# Tuning a nanobody against a bacterial N-succinyltransferase

The target is 2,3,4,5-tetrahydropyridine-2,6-dicarboxylate N-succinyltransferase from an unclassified Acidobacteriota bacterium, possibly just one domain of it.

Target sequence: MHLSAGSQIGGVLEPVGALPVIVEDDVLIGGNCGLYEGTVLKQRAMIGAGTILTGSTPLYDLVRGEVYRMEGDAPLVIPSDVVVVPGSRAIAAGQGKQWDISIYTPVIKYRDSKTGLSIRLEELLR

Starting nanobody, numbered sequentially along the chain: QVQLVESGGGVVQPGRSLRLSCAASGSTSSIYSMGWYRQAPGKQRELVASIYIAYGSTNYADSVKGRFTISRDNSKNTMYLQMNSLKPEDTAVYYCYAKALVQVGDGWYRATRYWGQGTQVTVSS

Every structure and every change in binding described here comes from computation, and none has been measured.

1. The first step is Ile53→Val in the nanobody's CDR2, where the isoleucine has no lasting contact with the target. Predicted binding is essentially unchanged from the starting design, which remains the reference, the best design so far. Valine makes no steady contact either, so losing one carbon here probably goes unnoticed at the interface.

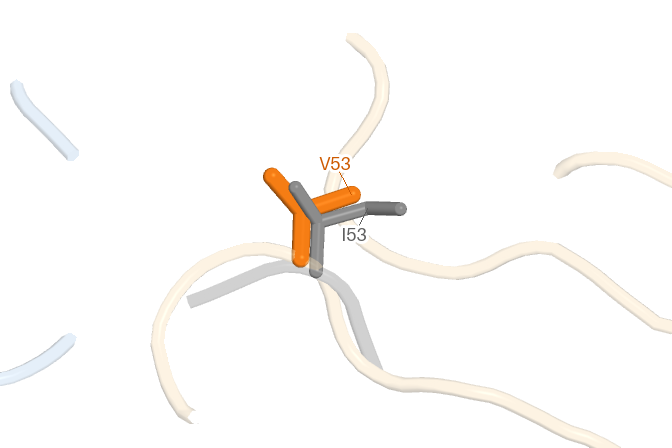
Ile53→Val, with no target residue near enough to draw; in close-ups the old side chain is gray, the new one orange and target residues blue. In every panel, a dashed line is a polar contact in that particular model; the text counts only contacts that most of the models share.

2. Arg113→Leu replaces a CDR3 arginine that lies against the target's Asp25 and forms a salt bridge with it. The predicted effect is strongly negative, and the substitution is dropped. The variant cannot be placed reliably on the target, so its contacts are unknown. Leucine has no charge to offer the aspartate, which suggests that the salt bridge helps anchor CDR3.

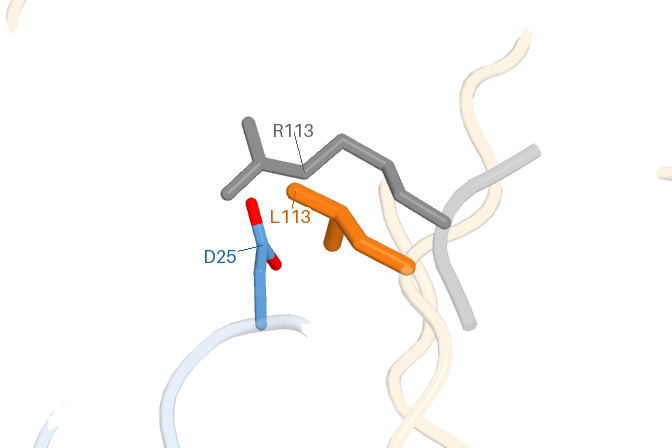
Arg113→Leu beside the target's Asp25.

3. Leu101→Phe alters a CDR3 residue that rests on the target's Leu3, Ile9 and Ile29, hydrophobic residues in its strands. The variant is predicted to bind more tightly and becomes the reference. Phenylalanine keeps those contacts and also reaches the target's Val23. The larger ring likely fills this greasy patch more completely than leucine does.

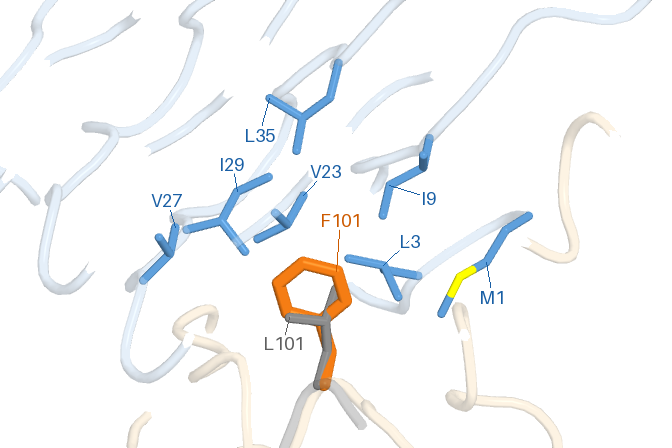
Leu101→Phe among target residues including Leu3, Ile9, Val23 and Ile29.

4. Ile53→Val is tried again, now alongside Phe101, at a CDR2 position that still sits clear of the target. The predicted effect is neutral, and Ile53 stays. Valine again finds no partner. The nanobody's Phe101 picks up the target's Met1 in this model, but that brings no evident benefit.

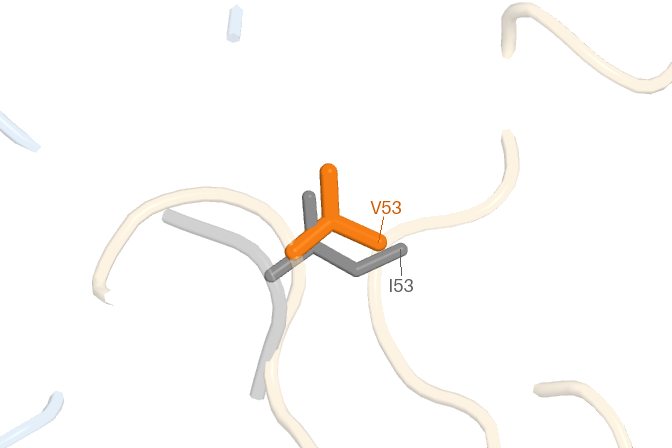
Ile53→Val, with no target residue close enough to show.

5. Ser57→Met/Ala111→Lys changes two loops at once. In CDR2, Ser57 leans on the target's Pro20. In CDR3, Ala111 touches the target's Val27 and makes backbone hydrogen bonds to Asp26 and Val27, the way neighboring β-strands pair. This design is predicted to bind much more weakly and is set aside. It yields no trustworthy complex. A long lysine may crowd the strand pairing, though the methionine could also be responsible.

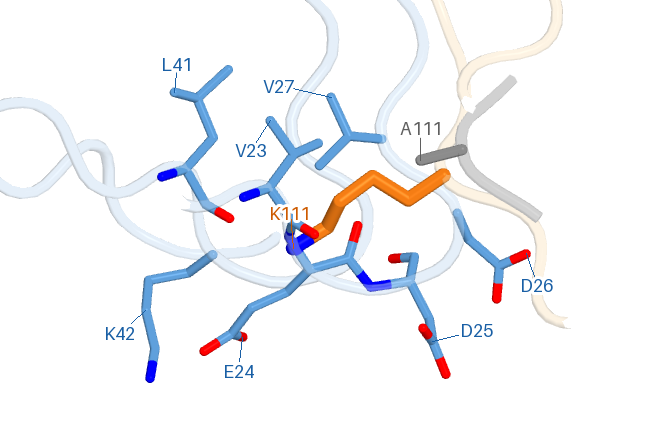
Ala111→Lys, laid onto the earlier design's pose, near target residues including Asp25, Asp26 and Val27.

6. Thr28→Ile swaps a polar CDR1 residue, which has no steady hold on the target, for a hydrophobic one. Predicted binding hardly moves, so the reference keeps threonine. The isoleucine also stays off the target, leaving its extra hydrophobic surface with nothing there to cover.

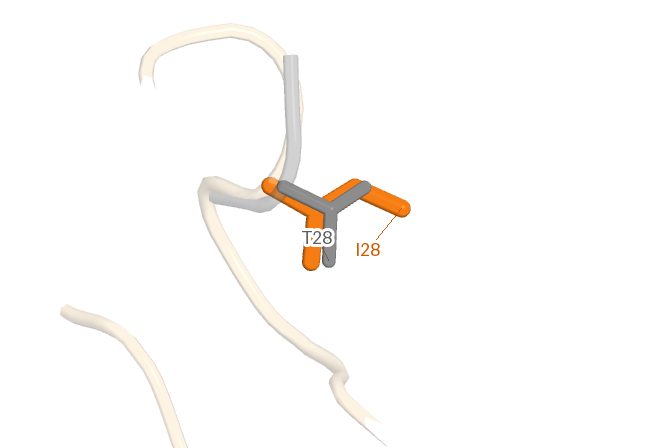
Thr28→Ile, with no target residue within drawing range.

7. Arg110→Lys/Ala111→Pro changes adjacent CDR3 residues. Arg110 lies over the target's Asp26 and Leu28, while Ala111 pairs with the backbone of Asp26 and Val27. The predicted effect is strongly negative, and neither substitution is kept. No dependable binding geometry emerges. Proline is the natural suspect, because it lacks the backbone NH used in strand pairing and restricts the chain's shape. Lysine keeps the positive charge, but its effect cannot be separated out.

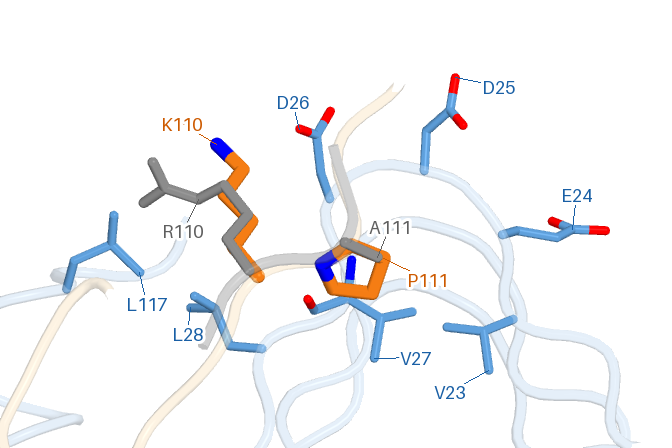
Arg110→Lys/Ala111→Pro, laid onto the earlier design's pose, near target residues including Asp26, Val27 and Leu28.

8. Thr58→Ile/Lys99→Leu combines a CDR2 position that has no regular target contact with a CDR3 lysine that only grazes the target's Val23 and Asp25. The pair is predicted to bind more tightly, and both enter the reference. Ile58 remains off the target, Leu99 brushes the same residues as the lysine, and the nanobody's Phe101 gains contact with the target's Met1. Leucine may suit the hydrophobic surroundings of Val23 better than a charged side chain. Still, the contacts change little, and neither substitution can be credited alone.

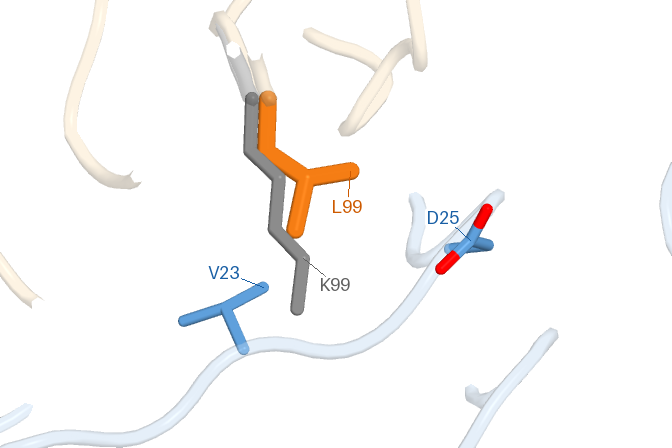
Lys99→Leu next to the target's Val23 and Asp25.

9. Gly105→Leu adds a side chain at a CDR3 position with no persistent target contact. The prediction shows no appreciable change, and glycine is retained. Leucine does reach the target's Leu121, so a new hydrophobic contact is not automatically a gain. Perhaps it is too peripheral to matter, or is offset by the loss of glycine's backbone freedom.

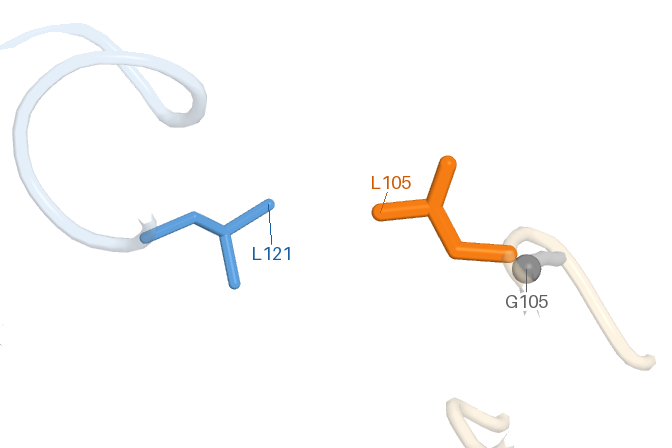
Gly105→Leu beside the target's Leu121.

10. Trp108→Phe/Ala111→Thr again changes CDR3 twice. Trp108 spreads across the target's Leu28, Ile29, Gly30, Ile47, Leu121 and Leu125, and Ala111 makes its backbone bonds to Asp26 and Val27. Binding is predicted to be far weaker, so the reference stands. The model gives no convincing placement for the variant. Phenylalanine may be too small for the surface that tryptophan covers, and branched threonine may fit poorly beside the paired strand. Every variant that replaces Ala111 has now fared badly, but each carries a second substitution.

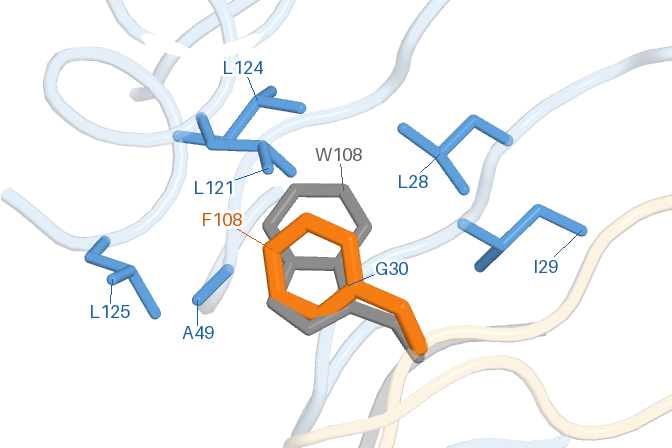
Trp108→Phe among target residues including Leu28, Ile29, Gly30, Leu121 and Leu125.

11. Ser57→Thr adds a methyl group to the CDR2 serine that sits against the target's Pro20. The predicted effect is negligible, and serine stays. Threonine only skims Pro20. The position seems to accept either small hydroxyl-bearing residue, although that does not tell us whether it could accept the methionine of step 5.

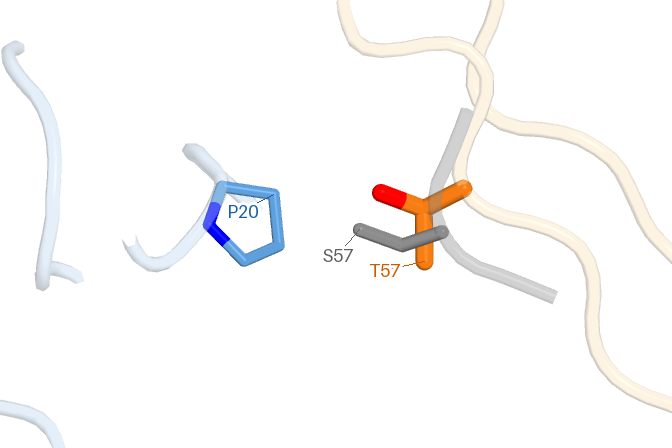
Ser57→Thr next to the target's Pro20.

12. Thr28→Ile returns, this time in a design carrying Ile58 and Leu99, with the CDR1 threonine still out of steady contact. The predicted effect is positive, and this becomes the reference. Ile28 makes no lasting target contact itself, but other nanobody residues adjust. Tyr32 gains the target's Ile9 and moves its hydrogen bond from the backbone of Val23 to that of Val21. Tyr52 gains Pro20, while Tyr55 loses its packing against Val21 and Ala111 its packing against Val27. The benefit may be indirect, through the way CDR1 sits, but the contacts do not explain why step 6 differed.

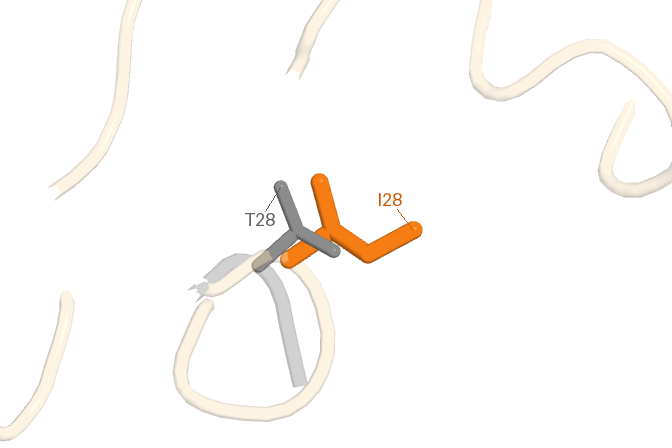
Thr28→Ile, with no target residue near enough to appear.

13. Phe101→Leu restores the original CDR3 residue in place of a ring that now touches the target's Met1, Leu3, Ile9, Val23 and Ile29. The variant is predicted to bind much more weakly, and phenylalanine is kept. Leucine holds only Ile9 and the nanobody shifts. Its Tyr32 loses Met1 and the hydrogen bond to Val21, and its Tyr55 loses Ala18. New contacts from Tyr52 to the target's Val21 and from Tyr109 to Ala5 apparently do not compensate. Together with step 3, this suggests that the ring both fills the patch and steadies the surrounding interface.

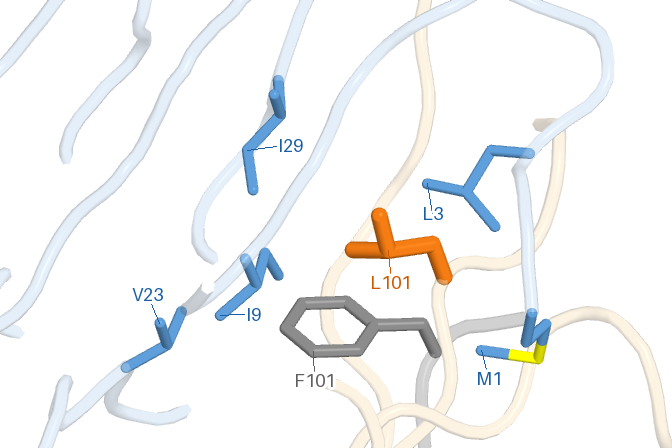
Phe101→Leu among the target's Met1, Leu3, Ile9, Val23 and Ile29.

14. Ser29→Tyr/Tyr52→Ala enlarges a CDR1 residue that just brushes the target's Met1 and trims a CDR2 ring that covers Pro20 and Ile22. The predicted effect is negative, and both are discarded. Tyr29 makes no more of Met1 than serine did, and Ala52 loses touch with the target. Nearby, the nanobody's Tyr55 trades the target's Ala18 and Leu19 for Val21, and Ser57 loses a hydrogen bond to the Ala18 backbone. Removing the ring probably loosens CDR2's grip on this target loop, though neither substitution is tested alone.

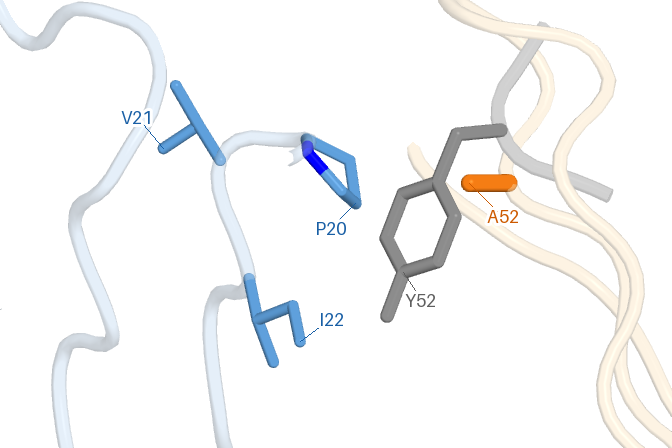
Tyr52→Ala beside the target's Pro20, Val21 and Ile22.

15. Tyr109→Arg replaces a CDR3 tyrosine that lies on the target's Leu3 and Ser4, hydrogen-bonds to both the side chain and backbone of Ser4, and pairs through its own backbone with Ile29. Predicted binding is much weaker, and tyrosine remains. Arginine keeps the backbone bond but turns to the target's Gln8 and Ile9, hydrogen-bonding to Gln8. The nanobody shifts, and its Tyr32 gives up Met1, Ile9 and the bond to Val21 while regaining the one to Val23. Ala111 also regains its packing on the target's Val27. A flexible, charged side chain seems a poor replacement for a ring that supplies both flat packing and a well-placed hydroxyl.

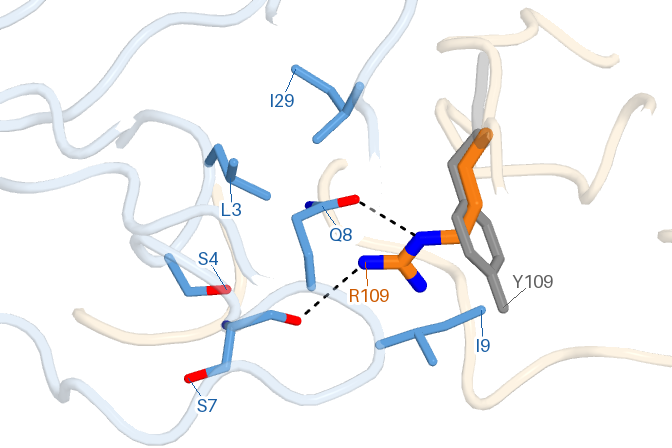
Tyr109→Arg near target residues including Leu3, Ser4, Gln8, Ile9 and Ile29.

The best design is the one from step 12, carrying Thr28→Ile/Thr58→Ile/Lys99→Leu/Leu101→Phe. It is predicted to bind much more tightly than the starting nanobody, and its interface is modelled with confidence.

Final sequence: QVQLVESGGGVVQPGRSLRLSCAASGSISSIYSMGWYRQAPGKQRELVASIYIAYGSINYADSVKGRFTISRDNSKNTMYLQMNSLKPEDTAVYYCYALAFVQVGDGWYRATRYWGQGTQVTVSS

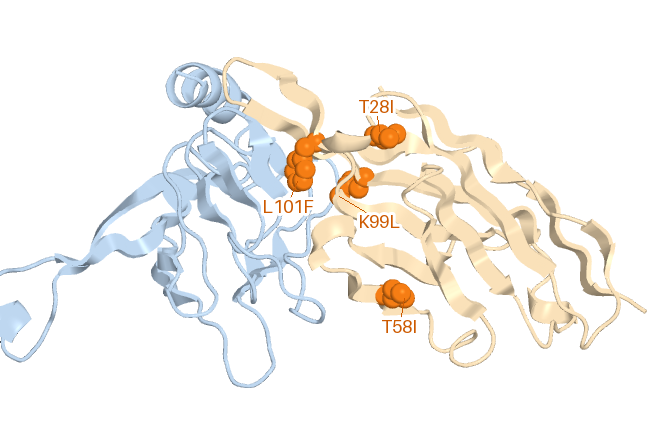
The whole final complex, with the target pale blue, the nanobody pale orange and the side chains that differ from the start as orange spheres.

For this target, the predictions favor a CDR3 that runs along the strand from Asp26 to Ile29 and into the following loop, held by backbone hydrogen bonds from the nanobody's Gly107, Tyr109 and Ala111. The clearest side-chain preferences are phenylalanine at 101 for the hydrophobic patch around the target's Leu3, Ile9, Val23 and Ile29, tyrosine at 109 for Leu3 and Ser4, and positively charged arginine at 113 for Asp25. Trp108, which bridges the strand and the target's helical Leu124 and Leu125, also looks worth keeping, as do Arg110 and a small residue at 111, although these were only changed in pairs.

Outside CDR3, the favored design uses Tyr32, Tyr52 and Tyr55 to cover the target loop from Ala18 to Val23, with room for serine or threonine at 57. Leu99 rests on the target's Val23 in the final model, while Ile28 and Ile58 make no direct contact and may help only in this context. The predictions argue against shrinking the contacting aromatics, putting arginine at 109, removing the charge at 113 or crowding the backbone pairing at 111.